# Shaping an antibody Fv against ribosomal protein bS20

The starting design was an antibody Fv modelled against a helical face of bS20, a protein of the bacterial small ribosomal subunit. Every structure and every change in binding here was computed, not measured in the lab.

Target sequence: MPNIKSAKKRMKTSAAKQELNKSVKSTISSQRRKLYEAIAAGDKSECEELFRAYGSSLDKAAKKGVIKANNASRRKSRAAARMASL

Starting design: VH: QVQLQQSGPRLVRPSQTLSLTCAISGDSILSGSNAWSWIRQSPSRGLEWLGRTYPRPPGDNDYAVSVKSRITVNPDTSRNQFTLQLNSVTPEDTALYYCARLYFNVRLGERYFAYWGQGTLVTVSS VL: QSALTQPASVSGSPGQSITISCTGTSSDVGGYNSVSWYQQHPDKAPKVLLYEVNKRPSGVSSRFSGSKSGNTASLTISGLQAEDQADYHCSSDTDDFQYVFGGGTKLTVL

Predicted structure:
Amino acid sequence: MPNIKSAKKRMKTSAAKQELNKSVKSTISSQRRKLYEAIAAGDKSECEELFRAYGSSLDKAAKKGVIKANNASRRKSRAAARMASL
Amino acid sequence: QVQLQQSGPRLVRPSQTLSLTCAISGDSILSGSNAWSWIRQSPSRGLEWLGRTYPRPPGDNDYAVSVKSRITVNPDTSRNQFTLQLNSVTPEDTALYYCARLYFNVRLGERYFAYWGQGTLVTVSS
Amino acid sequence: QSALTQPASVSGSPGQSITISCTGTSSDVGGYNSVSWYQQHPDKAPKVLLYEVNKRPSGVSSRFSGSKSGNTASLTISGLQAEDQADYHCSSDTDDFQYVFGGGTKLTVL
């Protein structure tokens, strides 16, 4: 049996990691939404800023293991295709 | 003014496909400040978002996880309307179905369901 | 299922203030600044009252106000009127491009 002190540390570390992962996911979701809405509105300069921010967040999330690298690549490709419709 | 007019059957048998249409007047389905959604309401689950479409190509739809395997939302730009198809329905799909226009303005931070259809009560029963 | 918890009912007298809570998680209310509130009278479609926690669309009375702390958002209705008797629904973005509503709150004006 792990001692009480060791079990408490593991619980705090796991909870902190779960909260970090949720923050990364919520950032990605908010950025995709803003990008898709900016594309629909046709605002090219805002789209370029949002596209870079979204791509960066996807890449960072993949490096951290929050999402798989193939997931990040697919989402960037979908966003690039929508950008090309401008 | 923008209006959403719903149509479709009010009774559907279990295992069949539920199909509803939302016709848009007063604006284009391709309007750059909107996304188009289906939302349903039942006594047991309250309001439940089902999905949305951004109709500008290439289309990218988002669907609720609970129905993702059974749902399709299709824009029809030539008729200025969009449809809901929900496959393999059960009595648990009985609900009041709404189409809705998600209005947004990214620069002003405005984003809400501004316009709703009149609602279609769909009963799934033998 | 409803991801956001609201009280099933609340009541107040004309002229009073009431508050309706909407509790979620860090994956929705806590993680996004997109909480909206909708008013629904019987046999009517919902009508937006607030978006982005505390912003009012044009034409919505300043008697409706909103706030958020942690994973809980609140709608406050000041100066209750008979016409405020309705159902109230909160909503939020959530992870993976999903959207969720609360279970709804029936407000009775006594």

Numbering is sequential along each chain rather than by an antibody scheme. Binder residues carry VH or VL, and the rest belong to the target.

In CDR-H2, VH Tyr54 and VH Asp60 lay against Tyr36. In CDR-H3, VH Phe104, VH Val106 and VH Arg111 gathered around Glu37. VL Tyr32 and VL Phe97 met Ser29, while VL Asp93 formed a salt bridge with Arg33.

## Trial 1: VH p.Arg111Leu + VL p.Phe97Ser

VH Arg111 had formed a salt bridge with Glu37 and rested against the like-charged Arg33, while VL Phe97 touched Ser29, Arg32 and Arg75. The model expected binding to fall sharply. No reliable pose emerged, perhaps because a charge pair and an aromatic surface disappeared together.

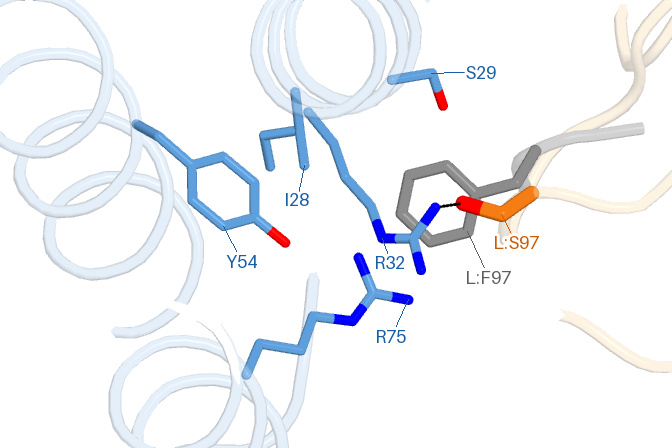
VL p.Phe97Ser near Ser29, Arg32 and Arg75, with the old side chain gray, the new one orange and target residues blue. Dashes in these pictures mark polar contacts in a single prediction; the discussion ignores those that don't recur across predictions.

## Trial 2: VH p.Phe113Tyr + VH p.Ala114Asp

Neither CDR-H3 residue had touched the target consistently. The predicted verdict was an improved binder, and it became the running best. The new residues made no steady contact either, and VH Pro58 lost its packing against Ala81 and its backbone hydrogen bond to Arg82. The contacts did not explain the gain.

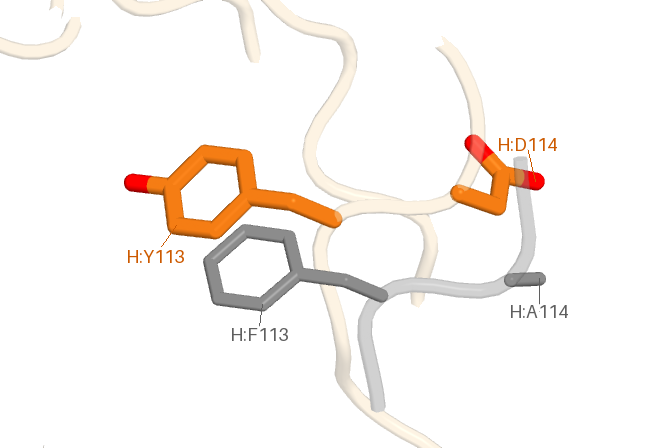
VH p.Phe113Tyr + VH p.Ala114Asp, with no target residue close enough to draw.

## Trial 3: VH p.Asp114Ala + VL p.Asp95Ser

VH Asp114 had no steady partner, whereas VL Asp95 touched Lys25 and hydrogen-bonded to the Ser26 backbone. The variant was expected to bind less tightly than the running best. VL Ser95 made a backbone hydrogen bond to Ser29, and VL Tyr32 lost its packing there. Removing an acid beside a lysine may have hurt, but so may the VH reversion.

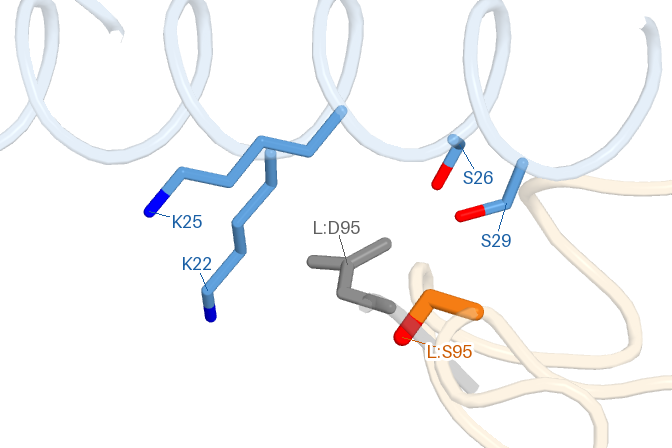
VL p.Asp95Ser with Lys22, Lys25, Ser26 and Ser29.

## Trial 4: VH p.Pro57Tyr + VH p.Phe104Asn

VH Pro57 had grazed Ser85, and VH Phe104 lay against Glu37. Predicted binding dropped steeply, and the Fv could not be placed with confidence. Asparagine plausibly offered too little surface to replace the ring, though the tyrosine could also have disturbed CDR-H2.

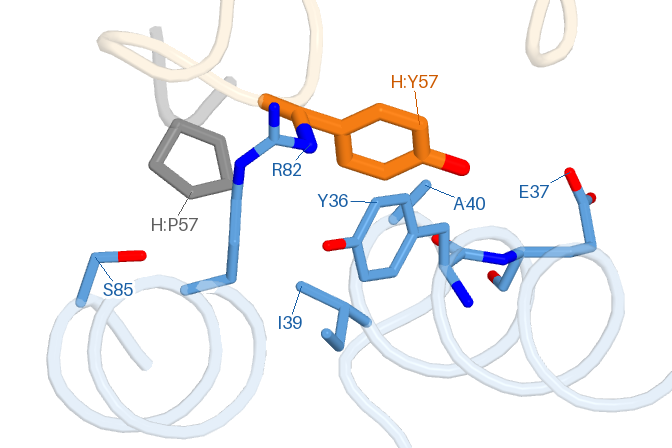
VH p.Pro57Tyr near Tyr36, Ile39, Ala40, Arg82 and Ser85.

## Trial 5: VH p.Phe104Glu + VH p.Arg111Asp

Both old side chains had pressed against Glu37, with the arginine also pairing with its charge. The computed verdict was a badly impaired binder, without a dependable pose. Two new carboxylates beside Glu37 would probably have repelled it.

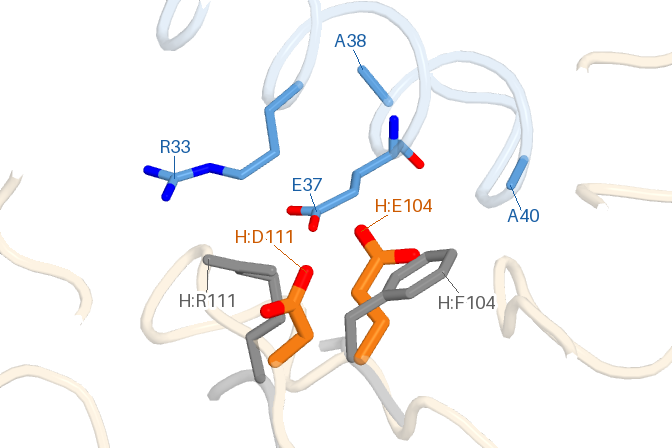
VH p.Phe104Glu + VH p.Arg111Asp laid onto the earlier pose, near Arg33 and Glu37.

## Trial 6: VL p.Ser27Asp + VL p.Thr94Ser

VL Ser27 had only brushed Lys22, as VL Thr94 had Ser29. This variant was predicted to bind more weakly than the running best. VL Asp27 gained a salt bridge to Lys22, while VL Ser94 had no steady contact. An exposed charge pair often barely repays the cost of shedding water, which may be why it was not enough.

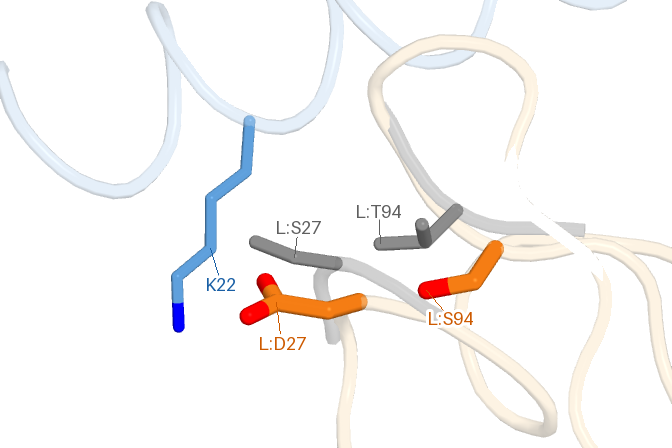
VL p.Ser27Asp + VL p.Thr94Ser with Lys22.

## Trial 7: VH p.Arg111Tyr + VL p.Gly31Asn

VH Arg111 had spanned Arg33 and Glu37, and VL Gly31 just reached Ser26. The model expected a large fall in binding and found no convincing placement. Tyrosine could not supply the salt bridge, and losing glycine may also have strained CDR-L1.

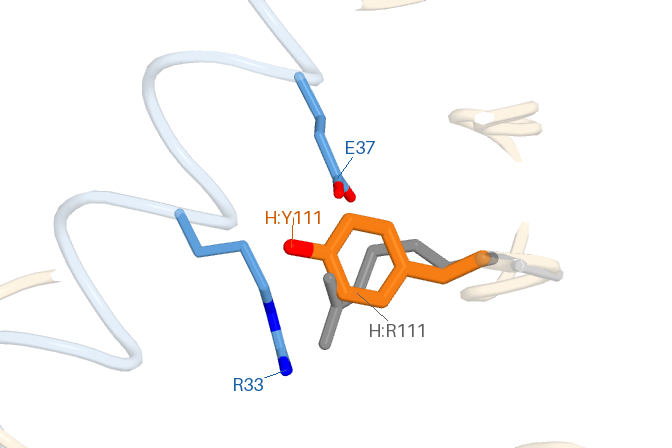
VH p.Arg111Tyr laid onto the earlier pose, with Arg33 and Glu37.

## Trial 8: VH p.Arg111Glu + VL p.Tyr32Leu

VH Arg111 had paired with Glu37, while VL Tyr32 covered Ser26 and Ser29. The prediction was a severely impaired binder with an uncertain pose. Glutamate might have suited Arg33, but it likely repelled Glu37, and the lost VL ring could have added to the damage.

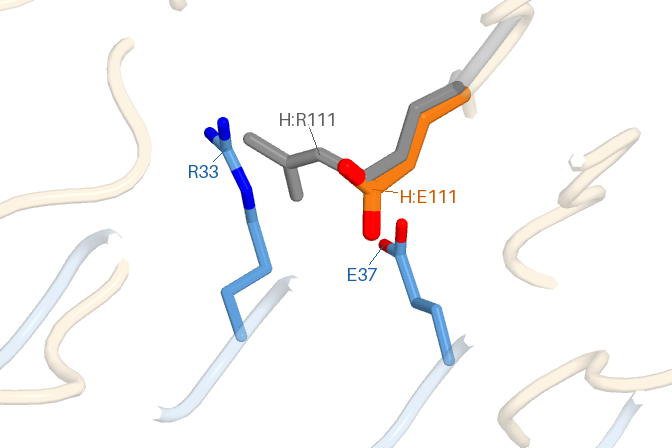
VH p.Arg111Glu laid onto the earlier pose, with Arg33 and Glu37.

## Trial 9: VH p.Pro57Ile + VH p.Asp60Leu

VH Pro57 had hardly engaged Ser85, and VH Asp60 rested on Tyr36 while forming a salt bridge with Arg32. The variant was expected to bind more tightly than the running best, and both replacements were kept.

VH Ile57 nestled against Tyr36, Ile39, Ala40 and Arg82, and VH Leu60 stayed on Tyr36. Covering this largely nonpolar patch with aliphatic side chains probably outweighed the lost salt bridge, although neither replacement was tested alone.

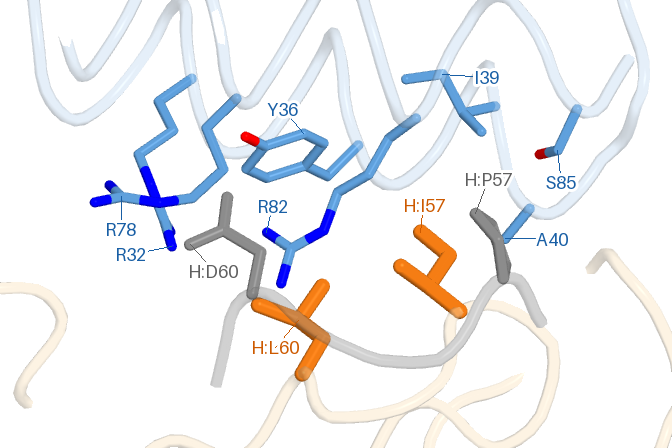
VH p.Pro57Ile + VH p.Asp60Leu with Arg32, Tyr36, Ile39, Ala40 and Arg82.

## Trial 10: VH p.Arg56Leu + VH p.Arg111Trp

VH Arg56 had touched Ala40 and hydrogen-bonded to its backbone, and VH Arg111 still held Glu37. Modelled binding fell heavily, leaving no trustworthy pose. Hydrophobic bulk apparently could not stand in for the arginines' polar contacts.

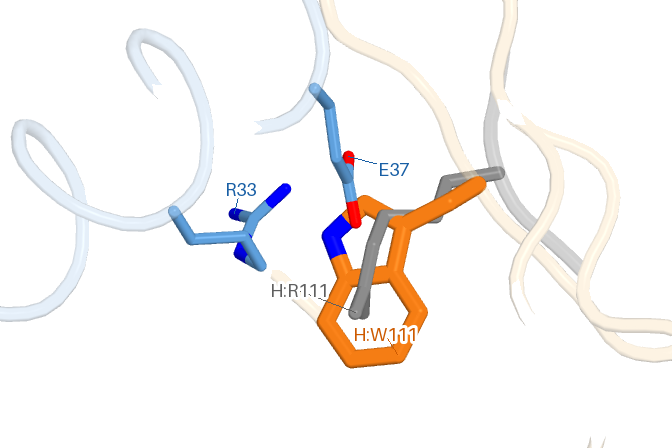
VH p.Arg111Trp laid onto the earlier pose, with Arg33 and Glu37.

## Trial 11: VH p.Phe104Tyr + VL p.Ser26Asp

VH Phe104 had leaned on Glu37, and VL Ser26 hydrogen-bonded to Glu19. The computed verdict was a much poorer binder, with no settled placement. The added hydroxyl may not have fitted, or the aspartate may have repelled Glu19.

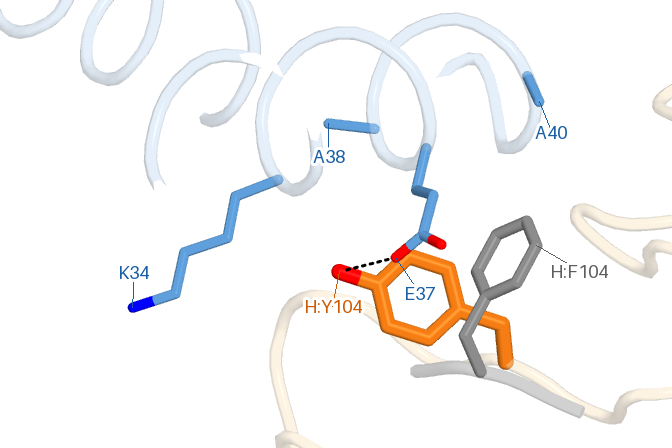
VH p.Phe104Tyr with Lys34, Glu37, Ala38 and Ala40.

## Trial 12: VH p.Gly32Asp + VH p.Arg111Leu

VH Gly32 had shared a backbone-to-backbone hydrogen bond with Ala41, while VH Arg111 contacted Arg33 and Glu37. The variant was predicted to bind less tightly than the running best. It adopted a different pose, with VH Asp32 against Ala41 and VH Leu111 against Tyr36. That packing seemingly did not make up for the lost polar bonds.

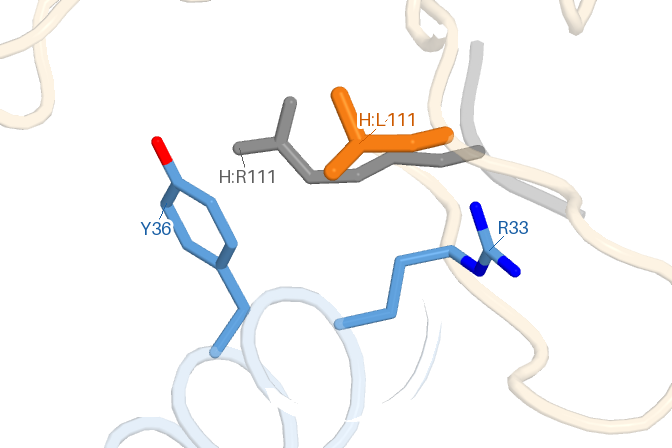
VH p.Arg111Leu with Arg33 and Tyr36, the old binder laid onto the new pose.

## Trial 13: VH p.Leu60Trp + VH p.Leu102Tyr

VH Leu60 had sat on Tyr36, and VH Leu102 skimmed Glu37. The model expected binding to fall a long way. VH Trp60 reached both Tyr36 and Arg82, while VH Tyr102 remained marginal. However, VH Ile57 left Tyr36, and VH Tyr54 lost the hydrogen bond and packing it had by then established with Glu37. The larger rings may have crowded out useful neighbours.

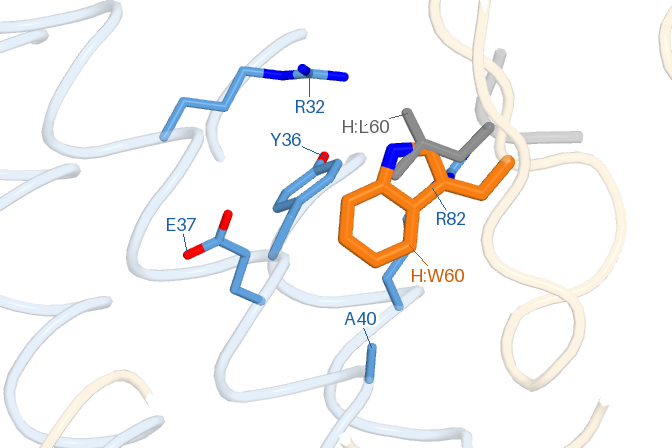
VH p.Leu60Trp near Arg32, Tyr36, Glu37 and Arg82.

## Trial 14: VH p.Ile57Phe + VL p.Phe97Asp

VH Ile57 had covered Tyr36, Ile39, Ala40 and Arg82, and VL Phe97 lay on Ser29 and Arg32. The prediction was a roughly equivalent binder, so the running best stayed. VH Phe57 kept the same partners, and VL Asp97 traded packing for a salt bridge with Arg32. Both sites may have been tolerant, or opposing effects may have cancelled.

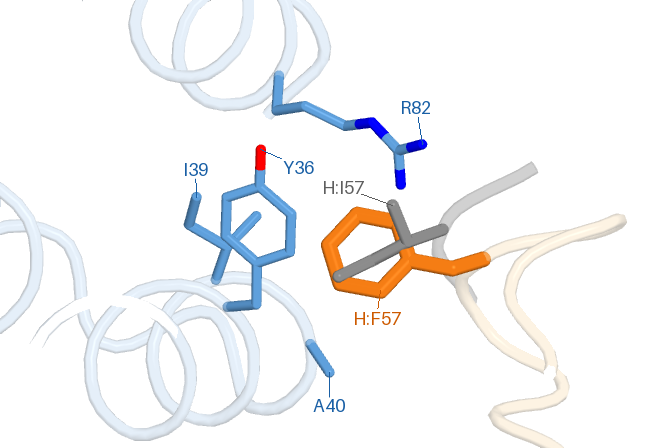
VH p.Ile57Phe with Tyr36, Ile39, Ala40 and Arg82.

## Trial 15: VH p.Pro58Asp + VH p.Phe104Lys

VH Pro58 had made glancing contact with Arg82, and VH Phe104 rested on Glu37. Expected binding was far weaker than for the running best. Both new charges looked complementary to the target, yet no reliable pose formed. The shapes of the ring and the proline may have mattered more than charge.

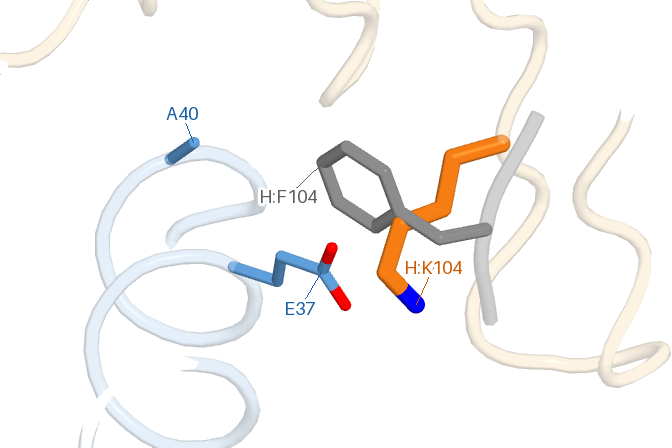
VH p.Phe104Lys with Glu37 and Ala40.

## Trial 16: VH p.Tyr54Val + VH p.Leu60Gln

VH Tyr54 had touched and hydrogen-bonded to Glu37, while VH Leu60 met Tyr36. The model expected binding to fall. VH Val54 only grazed Ala40, while VH Gln60 kept Tyr36 and added a hydrogen bond to Arg32. VH Arg107 lost its packing on Glu46, as did VH Arg111 on Glu37. A looser hold on these glutamates probably outweighed the new bond.

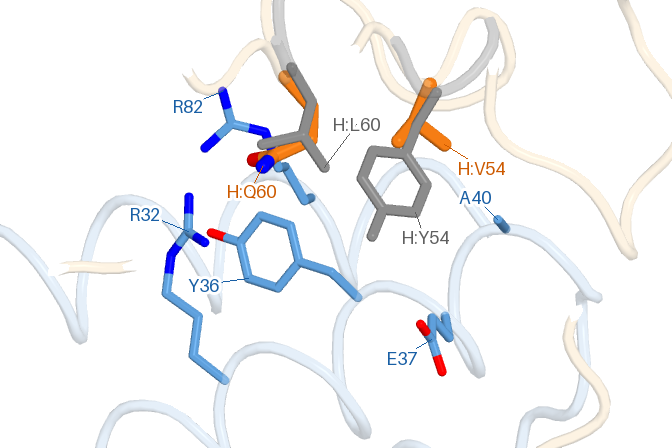
VH p.Tyr54Val + VH p.Leu60Gln near Arg32, Tyr36, Glu37 and Ala40.

## Trial 17: VL p.Asn54Ser + VL p.Gln98Asp

Neither VL Asn54 in CDR-L2 nor VL Gln98 in CDR-L3 had a steady target partner. The predicted verdict was an improved binder, and both replacements were carried forward. Neither new residue made steady contact, so the interface offered no direct explanation.

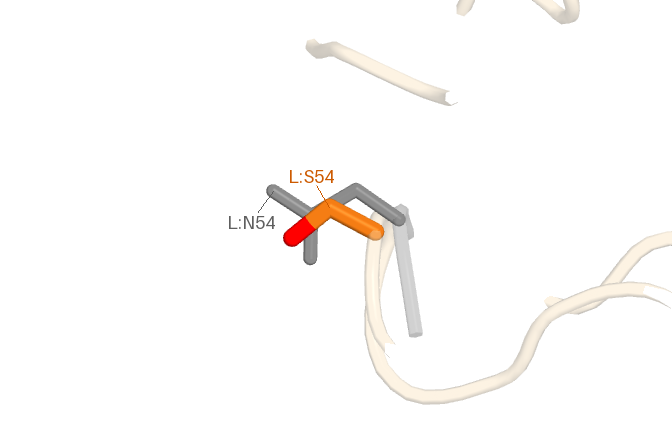
VL p.Asn54Ser, with no target residue close enough to draw.

## Trial 18: VH p.Ile57Asn + VL p.Phe97Tyr

VH Ile57 had occupied the patch around Tyr36 and Ile39, and VL Phe97 contacted Ser29 and Arg32. The variant was expected to bind far less tightly than the running best.

The pose shifted. VH Asn57 touched Ala40 and hydrogen-bonded to its backbone, while VL Tyr97 hydrogen-bonded to Arg32 and lay against Arg33 and Tyr36. Other contacts appeared, including a hydrogen bond from VH Ser33 to Asp43, but VH Tyr54 lost its bond to Glu37 and VH Arg56 let go of Ala40. The new polar contacts likely compensated poorly for these losses and for the reduced nonpolar cover.

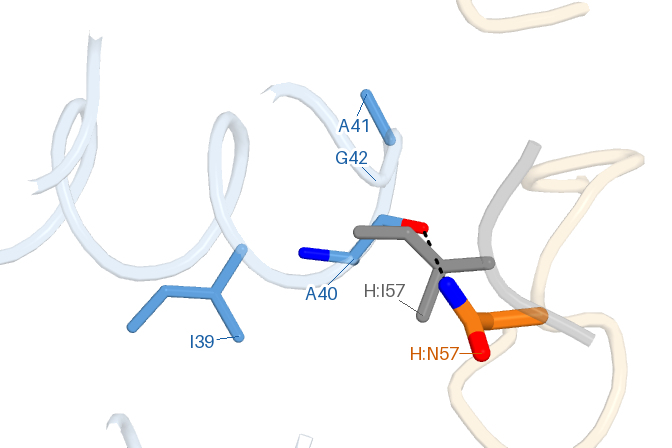
VH p.Ile57Asn with Ile39, Ala40, Ala41 and Gly42, the old binder laid onto the new pose.

## The overall best design

The best design came from trial 17 and carried VH p.Pro57Ile + VH p.Asp60Leu + VH p.Phe113Tyr + VH p.Ala114Asp + VL p.Asn54Ser + VL p.Gln98Asp. It was predicted to bind far better than the start, with a confidently modelled interface.

Final sequence: VH: QVQLQQSGPRLVRPSQTLSLTCAISGDSILSGSNAWSWIRQSPSRGLEWLGRTYPRIPGLNDYAVSVKSRITVNPDTSRNQFTLQLNSVTPEDTALYYCARLYFNVRLGERYYDYWGQGTLVTVSS VL: QSALTQPASVSGSPGQSITISCTGTSSDVGGYNSVSWYQQHPDKAPKVLLYEVSKRPSGVSSRFSGSKSGNTASLTISGLQAEDQADYHCSSDTDDFDYVFGGGTKLTVL

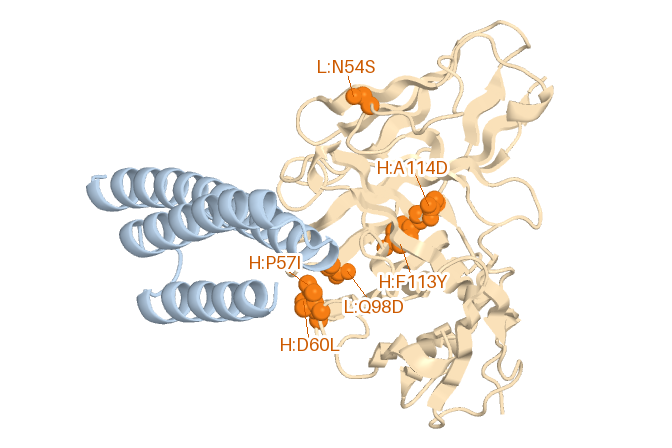
The final complex, with the target pale blue, the binder pale orange and side chains changed from the start as orange spheres.

## What this target wants from a binder

The predictions favored nonpolar cover for Tyr36, Ile39 and Ala40, supplied by isoleucine (or possibly phenylalanine) at VH 57 and leucine at VH 60. Around Glu37 they favored the hydrogen-bonding VH Tyr54, the plain aromatic VH Phe104 and the positive VH Arg111. Every variant that replaced one of those three fared worse, though each also carried a second replacement.

In the best model, VH Arg107 paired with Asp43 and Glu46, and VL Asp93 with Arg33. VH Gly32 and VH Arg56 held the target backbone at Ala41 and Ala40, while the rings of VL Tyr32 and VL Phe97 covered Ser29. Two pairs of replacements without steady target contacts also helped, for unclear reasons.

The predictions argued against combinations that put acids beside Glu37, a small polar residue at VH 57, or bulkier rings at VH 60 and VH 102. An extra salt bridge or hydrogen bond did not by itself signal better predicted binding.